# Side-chain replacements in a nanobody against a Streptococcus suis phage protein

A tyrosine stands out on the helical surface of this phage protein from Streptococcus suis, with hydrophobic side chains to one side and an aspartate and an arginine to the other. The starting nanobody is modelled against this mixed site.

Target sequence: MKVLLYIVNALRRLNDRFEAKIEARNQYFKEVMKEFGELYDRGRAGELKLPENTLTKFAKTRNIKQVEKLNHQIKEMNGL

Starting nanobody: EVQLVESGGGLVQAGGSLRLSCVASGITISSNWMAWYRQPPGNERDWVATIYRGTTFYADSVKGRFTVSRDNAKNTLYLQMNSLEPEDTATYYCWDYNNDIWGQGTLVTVSS

This is the structural model for those sequences.
């Protein structure tokens, strides 16, 4: 019985770490997309410059890190 | 509960039209980057179209034939598909970029 309780508690701790990693990844994803939307909106309003191929680059991204790189590129173009 | 539910798929003859719907619940999609993807049988998902506010953007293979739109009052994304070809046969998925949430898909079969 004590060994089983130890195993169950160890599995619970592992599950909690997994859930925390999922939540952190989800938050990171939302923050990157929020920033991309804000940069794009400012570019459309004439407040900053966007790369000519911004939407093409966005459409070709395969993961959120590539969107983050696009955000970085836009910010560097504009001295941000 | 947060979900996207696609509907409107079915069997259609080449040259025909269909309108797909994607109803969102538990989230508001009006200010989000939203997309349609499709997965042909035995293949990977391919991007079809994206909408963000008043901007729409399409894959080359569907330009001029497909139109993405949304109805904010109904919290619904649409894909109008015209001049359908057998190569458009696929399961169609809507995706909310901002929340990284996919719908279950709706099957479109285009017969020659």
């Amino acid at each position: 019985m004590k060994v089983l309780l130890y195993i169950v508690n160890a599995l619970r701790r592992l599950n909690d770490r997994f859930e925390a990693k999922i939540e952190a990844r989800n938050q990171y994803f939302k923050e990157v997309m929020k920033e991309f939307g804000e940069l794009y909106d400012r570019g459309r309003a004439g407040e900053l410059k966007l790369p000519e191929n911004t939407l093409t680059k966005f459409a070709k991204t395969r993961n959120i890190k590539q969107v983050e790189k696009l955000n970085h590129q836009i910010k560097e173009m504009n001295g941000l | 509960e947060v979900q996207l539910v696609e509907s409107g798929g079915g069997l259609v003859q080449a040259g025909g039209s269909l309108r797909l719907s994607c109803v969102a619940s538990g989230i508001t999609i009006s200010s989000n980057w939203m997309a349609w993807y499709r997965q042909p049988p035995g293949n990977e998902r391919d991007w079809v179209a994206t909408i963000y506010r008043g901007t729409t953007f399409y894959a080359d293979s569907v330009k001029g034939r497909f139109t993405v739109s949304r109805d904010n009052a109904k919290n619904t994304l649409y894909l109008q598909m015209n001049s359908l070809e057998p190569e458009d046969t696929a399961t169609y998925y809507c995706w909310d970029y901002n929340n990284d949430i996919w719908g279950q898909g709706t099957l479109v079969t285009v017969s020659s």

Numbering is sequential along each chain and follows no antibody scheme. Every structure here is computed rather than measured, as is every gain, loss or lack of change in affinity.

That tyrosine, target Y40, initially touches binder W33 in CDR1 and Y52 and T55 in CDR2. Binder Y52 and R53 engage target D41, while W47, F57 and Y97 join W33 over the hydrophobic surface of target M33, F36, L55, F58 and A59. In CDR3, D100 pairs with target R25. Each step starts from the best design so far and is compared with it.

## Step 1: W33F and D100R

With W33F and D100R, predicted affinity increases. The smaller ring at binder position 33 keeps target M33, F36 and F58, gives up Y40 and L55, and picks up G37. Binder R100 loses the aspartate's salt bridge to target R25, but stays against F29 and reaches I64. Binder Y97 also gains a hydrogen bond to the backbone of target A59. This step cannot divide the credit, and both replacements are carried forward.

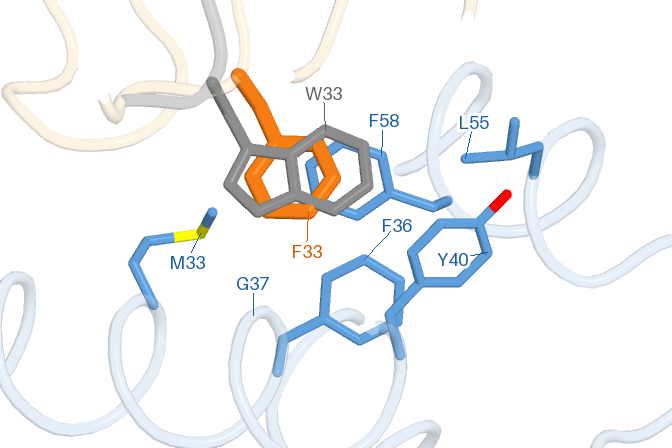
W33F beside target M33, F36, Y40 and F58, with the old side chain gray, the new one orange and target residues blue. Only one of the repeated predictions is pictured each time, with dashes for its possible hydrogen bonds; the description keeps to bonds found in a majority of the models.

## Step 2: F33Q, F57P and N98M

Together, F33Q, F57P and N98M are predicted to weaken binding greatly. Binder Q33 makes no lasting contact where phenylalanine covered a hydrophobic patch. In CDR2, P57 keeps target L55 but loses T56, while M98 in CDR3 touches target K30 as well as M33. The nanobody shifts, and its Y52 leaves target D41. Lost hydrophobic packing and proline's backbone constraint are both plausible causes, and the variant is discarded.

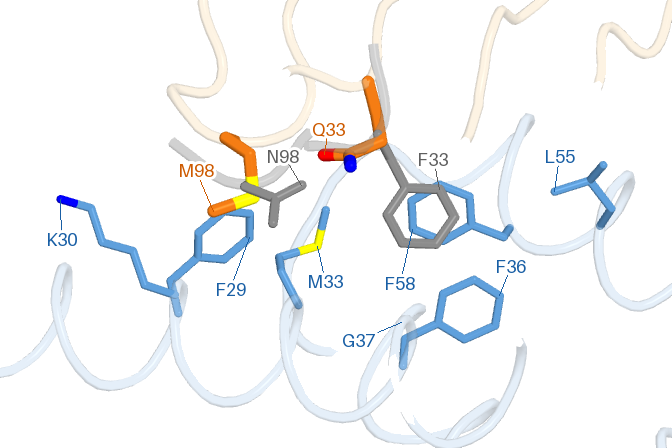
F33Q and N98M with target K30, M33, F36 and F58.

## Step 3: F33W and R100Q

Predicted affinity is essentially unchanged by F33W and R100Q, which are not adopted. The restored tryptophan regains target Y40 and L55, and glutamine retains F29 without reaching I64. Binder Y37 and Y97 lose their hydrogen bonds to the backbone of target A59, while binder Y52 gains one to that of target G37. Because this variant differs from the start only at position 100, the first gain may owe more to replacing the aspartate than to shrinking the ring.

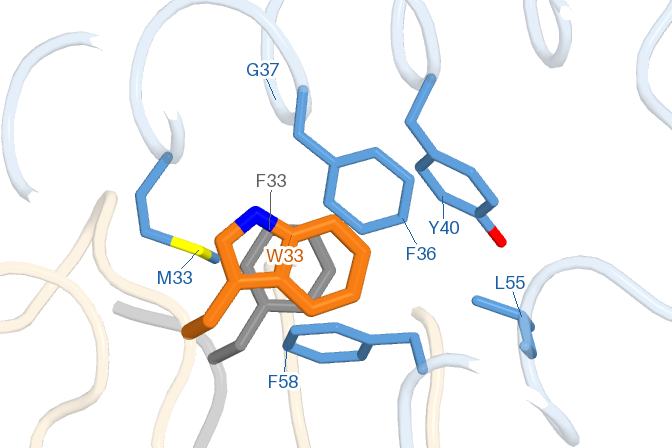
F33W among target M33, F36, Y40, L55 and F58.

## Step 4: Y52Q, Y97E and R100N

The combination of Y52Q, Y97E and R100N is predicted to destabilize the complex severely and is dropped. It removes the binder's rings from target Y40 and F58, and its arginine from F29 and I64. Smaller polar groups probably cover these surfaces poorly, but the variant cannot be placed reliably, so its own contacts are unknown.

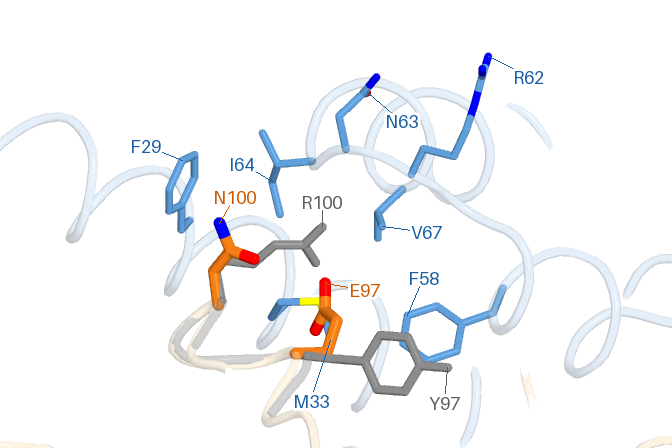
Y97E and R100N laid onto the earlier design's pose, near target F29, M33, F58 and I64.

## Step 5: T55S

A nanobody carrying T55S alone is predicted to bind more weakly. In CDR2, threonine only grazes target Y40, R44 and L55, whereas serine forms a hydrogen bond to Y40. Farther away, binder Y97 loses its bond to the backbone of target A59, and binder R100 leaves target I64. The local contacts do not explain the decline, and a new hydrogen bond evidently guarantees no gain. Threonine stays.

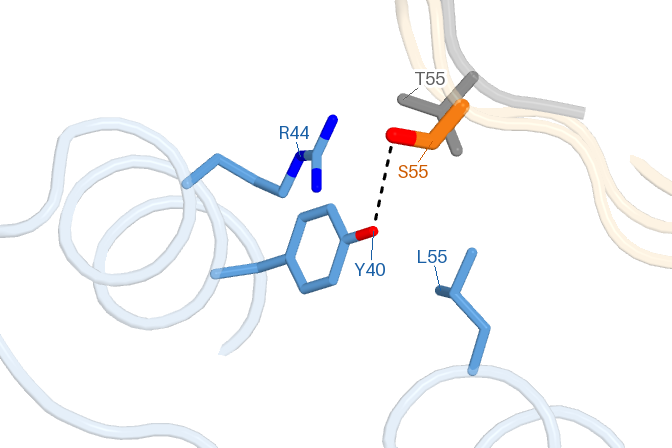
T55S beside target Y40, R44 and L55.

## Step 6: Y52H and T55N

After Y52H and T55N, predicted affinity decreases sharply, and neither is kept. Binder Y52 normally lies against target Y40 and hydrogen-bonds to D41, and the shorter histidine may be unable to do both. No dependable pose is available to check this, and the accompanying asparagine may also contribute.

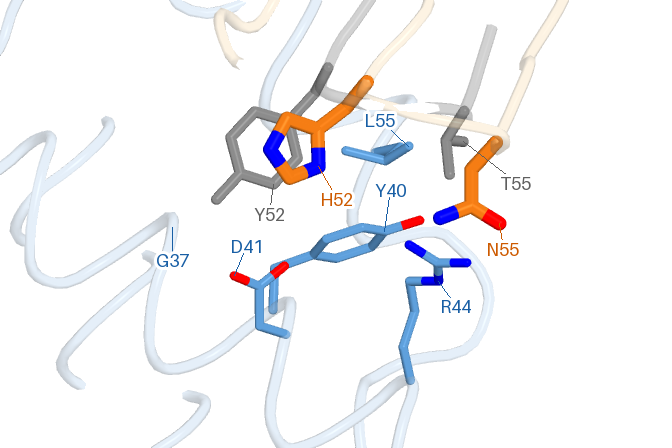
Y52H and T55N near target Y40, D41 and R44.

## Step 7: F57Y and Y97V

Pairing F57Y with Y97V is predicted to diminish binding greatly. The first adds a hydroxyl to the ring that meets target L55 and T56. The second leaves a short, branched side chain that probably cannot span target M33, F58 and A59 as tyrosine does. The new arrangement is uncertain, and the pair is rejected.

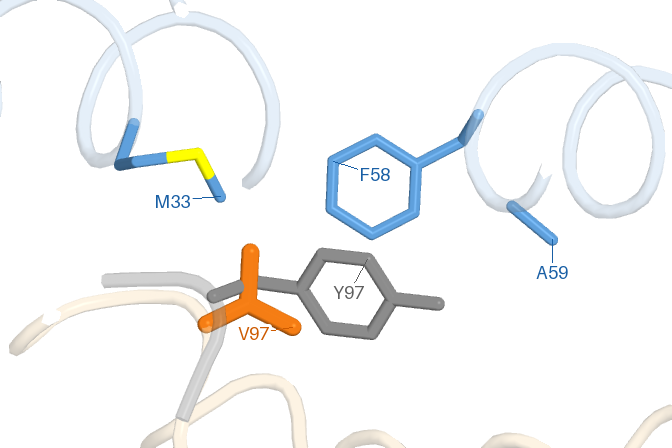
Y97V with target M33, F58 and A59.

## Step 8: R53F and N98L

The variant with R53F and N98L is predicted to bind far more weakly and is set aside. Phenylalanine cannot reproduce the salt bridge from binder R53 to target D41, and leucine replaces an asparagine that rests on target M33. Losing the charge pair is a reasonable explanation, although neither replacement is isolated and no trustworthy pose emerges.

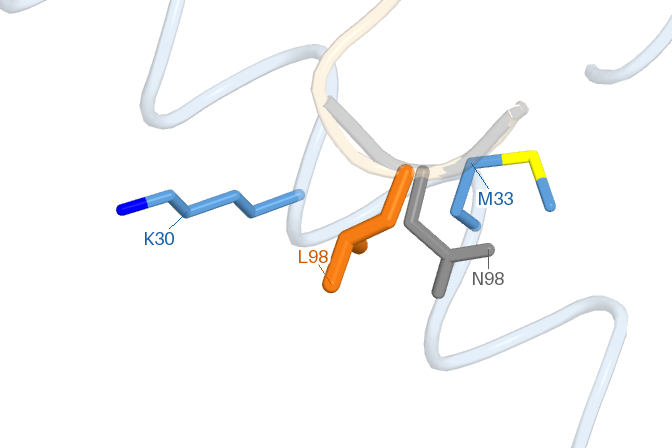
N98L laid onto the earlier design's pose, beside target K30 and M33.

## Step 9: T55F and F57Y

Predicted affinity decreases with T55F and F57Y. Binder F55 lies against target Y40 and R44, which threonine hardly reaches, while binder Y57 keeps target T56 but loses L55. Binder F33 picks up that leucine, yet the hydrogen bonds to the backbone of target A59 disappear, as does the contact with I64. Extra bulk in CDR2 may disturb the seating of the other loops, and neither replacement is retained.

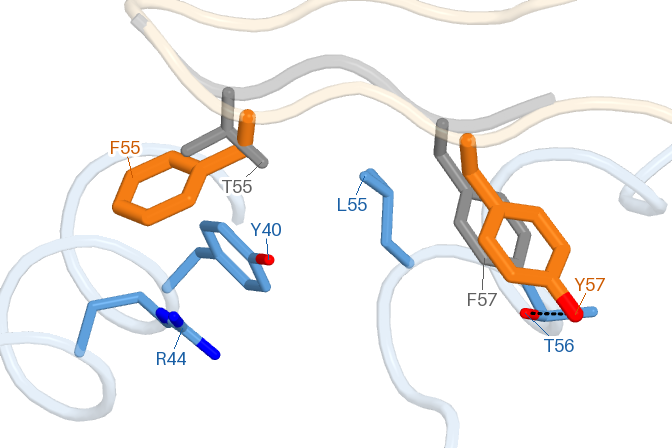
F57Y and T55F with target Y40, R44, L55 and T56.

## Step 10: T55N and Y97L

Introducing T55N and Y97L is predicted to weaken binding. The nanobody adopts a different pose, in which N55 has no stable partner and L97 meets target F29, T61, R62 and N63 in place of M33, F58 and A59. Hydrophobic character alone may be insufficient to hold position 97 at its former site. The best design so far is unchanged.

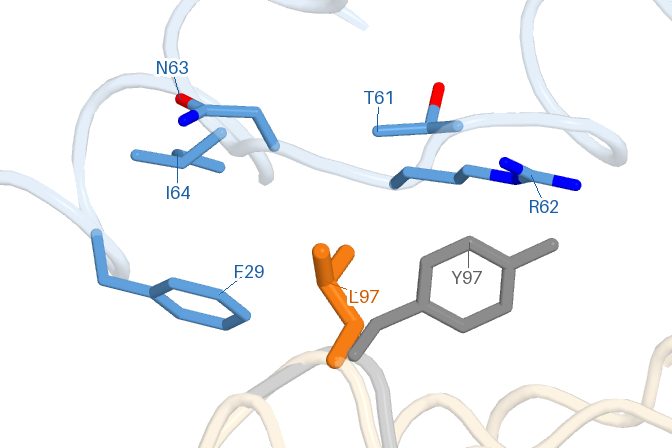
Y97L near target F29, T61, R62 and N63, with the old binder laid onto the new pose.

## Step 11: Y97Q

On its own, Y97Q is predicted to destabilize the complex greatly, so tyrosine remains. The variant has no reliable pose, but here the loss can be assigned to a single CDR3 position. Glutamine can still form hydrogen bonds, which suggests that what it lacks is the ring's broad packing surface against target F58 and its neighbours.

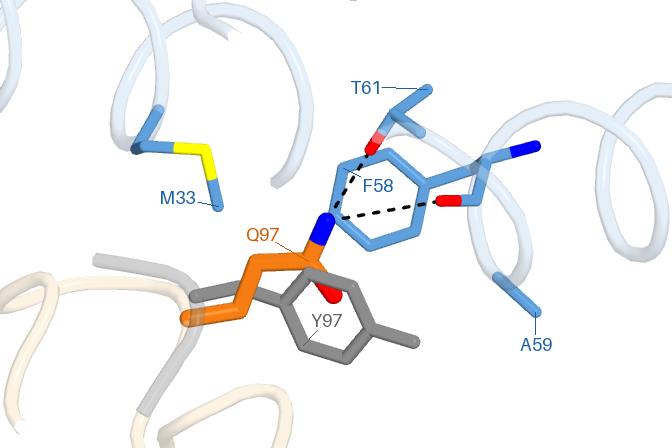
Y97Q beside target M33, F58, A59 and T61.

## Step 12: F33H and Y52S

A large decrease in predicted affinity follows F33H and Y52S, and both are abandoned. Histidine brings polar atoms to the position facing target M33, F36 and F58, while serine is probably too short to replace tyrosine against Y40 and D41. Either could be costly, though this reasoning rests on the old contacts because the new placement is unresolved.

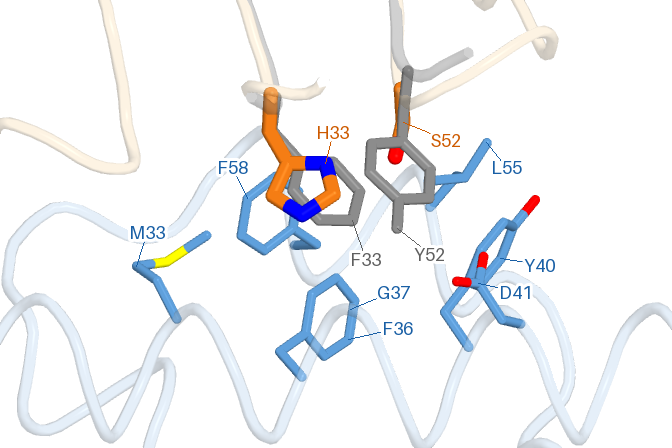
F33H and Y52S laid onto the earlier design's pose, among target M33, F36, Y40, D41 and F58.

## Step 13: T50Q, Y97K and N99H

T50Q, Y97K and N99H are jointly predicted to diminish binding. Binder position 50 still only brushes target A59, and position 99 loses its faint contact with target K30. Binder K97 lies along target F58 and hydrogen-bonds to its backbone and to T61. However, the pose shifts, drawing binder F33 off target M33, F36 and G37 and onto A59. The new polar contacts apparently fail to repay that lost packing, and the set is not kept.

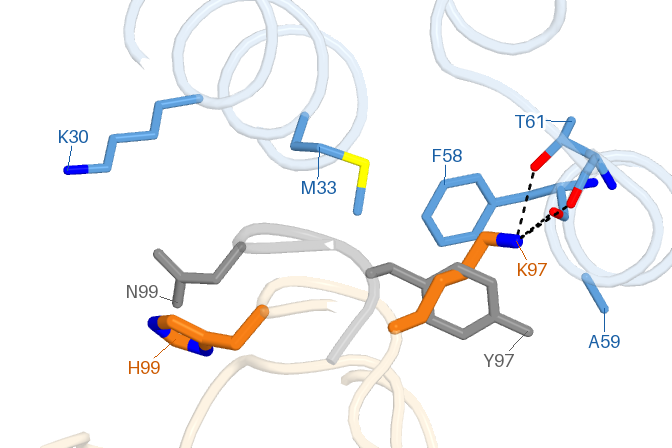
Y97K and N99H with target K30, F58, A59 and T61.

## Step 14: F33L, Y52W and Y97K

With F33L, Y52W and Y97K, the nanobody is predicted to bind much more weakly. The binder rings that meet target M33 and F58 are removed, and the ring beside Y40 grows while losing its hydroxyl near D41. Without a credible pose, these effects cannot be disentangled. None of the replacements goes forward.

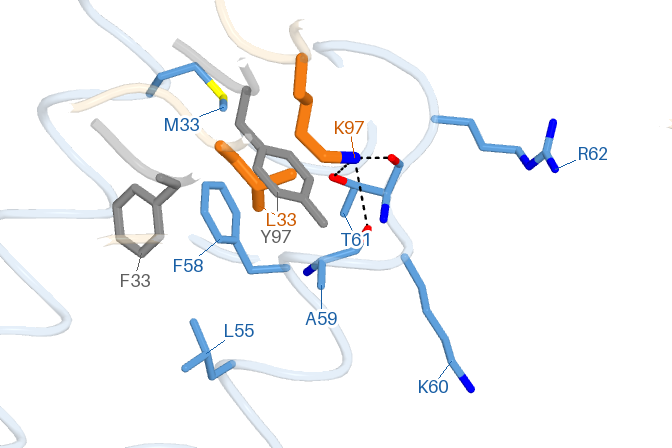
Y97K and F33L near target M33, L55, F58 and A59.

## Step 15: Y97R and N98S

Y97R with N98S is predicted to weaken binding substantially and is discarded. Both original CDR3 residues touch target M33, and the tyrosine also covers F58 and A59. A flexible, charged arginine next to a small serine plausibly suits that hydrophobic surface poorly, although the modelled placement is too uncertain to show it.

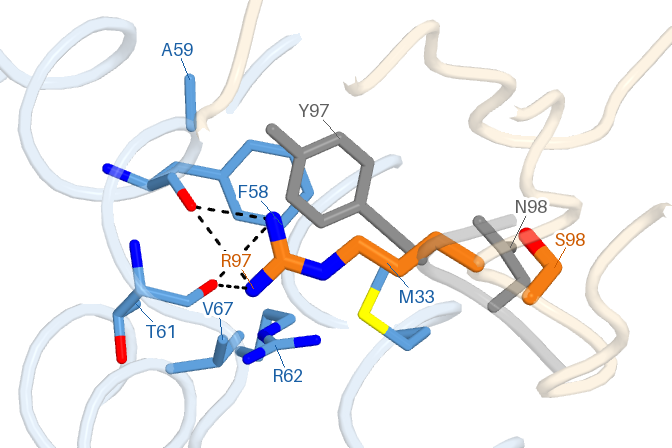
Y97R and N98S with target M33, F58, A59 and R62.

## Step 16: F57L

The single replacement F57L is predicted to strengthen binding. Leucine keeps the contacts that phenylalanine makes with target L55 and T56. Binder framework residue W47 now reaches target K60 and binder T50 settles against target A59, although binder Y97 loses target M33. A smaller nonpolar side chain may let this face of the nanobody sit closer to the helix. L57 enters the best design so far.

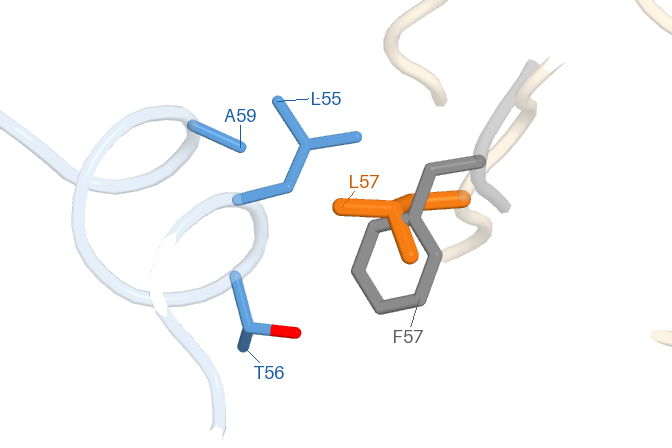
F57L against target L55, T56 and A59.

## Step 17: T55S, L57A and Y97H

Combining T55S, L57A and Y97H is predicted to boost binding, and all are carried forward. Binder S55 keeps the hydrogen bond that threonine by now makes to target R44, gives up L55, and both touches and hydrogen-bonds to Y40. Binder A57 still meets target L55 and T56, while binder H97 retains target F58 but loses A59 and its backbone hydrogen bond. Elsewhere, binder W47 gains target T56, binder T50 moves from target A59 to L55, and CDR3 releases target M33 and I64.

No single replacement can take the credit. Since T55S alone is unfavorable in step 5, its effect may depend on a smaller residue at position 57, or the other replacements may outweigh its cost.

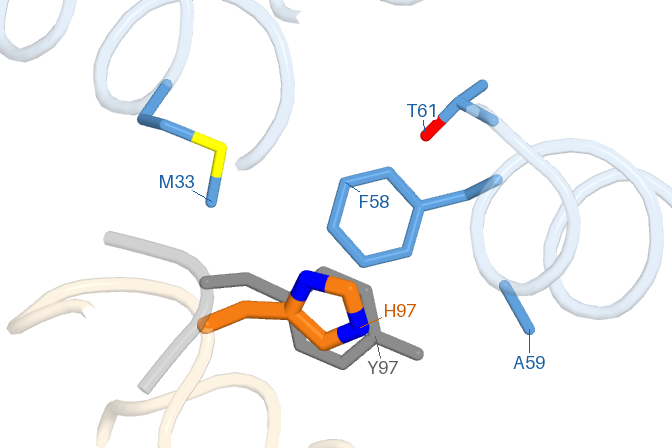
Y97H beside target M33, F58, A59 and T61.

## Step 18: G54S

G54S leaves predicted affinity about the same. This CDR2 glycine only skims target R44, and serine finds no persistent contact, so there appears to be little to gain or lose. Glycine is retained.

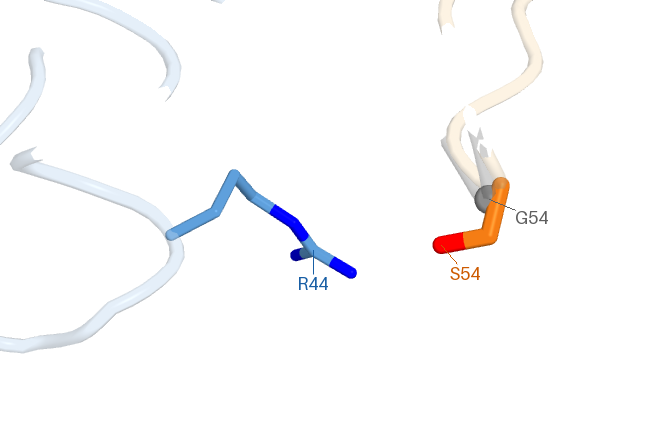
G54S near target R44.

## Step 19: T28D and R100K

T28D and R100K are predicted to have no appreciable effect on binding and are not adopted. Binder position 28, in CDR1, has no lasting contact in either form. Binder K100 loses the hydrogen bond that arginine now makes to target N26 but still rests on F29, suggesting that its hydrocarbon stem serves similarly.

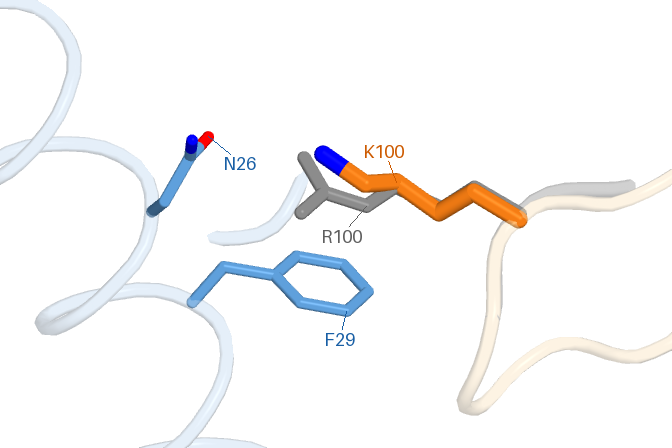
R100K with target N26 and F29.

## The resulting design

The best design overall comes from step 17. It carries W33F, T55S, F57A, Y97H and D100R, has a confidently modelled interface, and is predicted to bind far more tightly than the start.

Final nanobody: EVQLVESGGGLVQAGGSLRLSCVASGITISSNFMAWYRQPPGNERDWVATIYRGSTAYADSVKGRFTVSRDNAKNTLYLQMNSLEPEDTATYYCWDHNNRIWGQGTLVTVSS

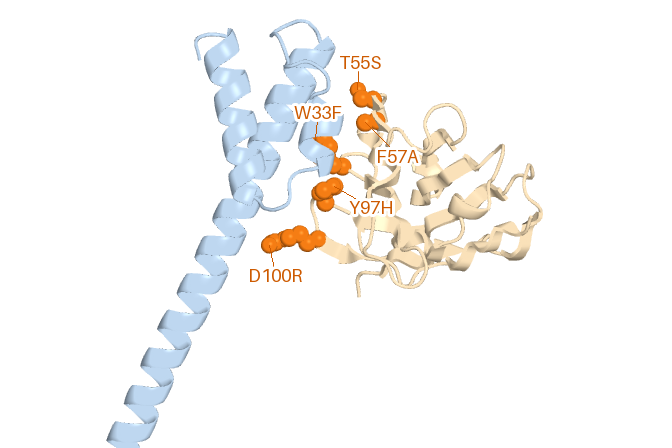
The whole final complex, with the target pale blue, the binder pale orange and side chains that differ from the start as orange spheres.

## What the target asks of a binder

The predictions favor aromatic side chains at the center of the interface: phenylalanine or tryptophan at binder position 33 against target F36 and F58, tyrosine at 52 against target Y40 and D41, and tyrosine or histidine at 97 against target F58. Beside them, binder R53 supplies a salt bridge to target D41. The evidence at positions 33, 52 and 53 comes from combined replacements and is correspondingly less direct.

Around this center, they favor a nonpolar residue smaller than phenylalanine at binder position 57, either leucine or alanine, facing target L55 and T56 with binder W47 alongside. Position 55 suits a small hydroxyl-bearing residue near target Y40 and R44, though serine is favored only in company with binder A57 and H97. At position 100, arginine, lysine and glutamine all appear to serve against target F29.

The predictions argue against nonaromatic residues at binder position 97 and, more tentatively, against polar residues at 33, losing Y52 or R53, proline or tyrosine at 57, larger residues at 55 and aspartate at 100. They also discourage trading the central hydrophobic packing for additional hydrogen bonds.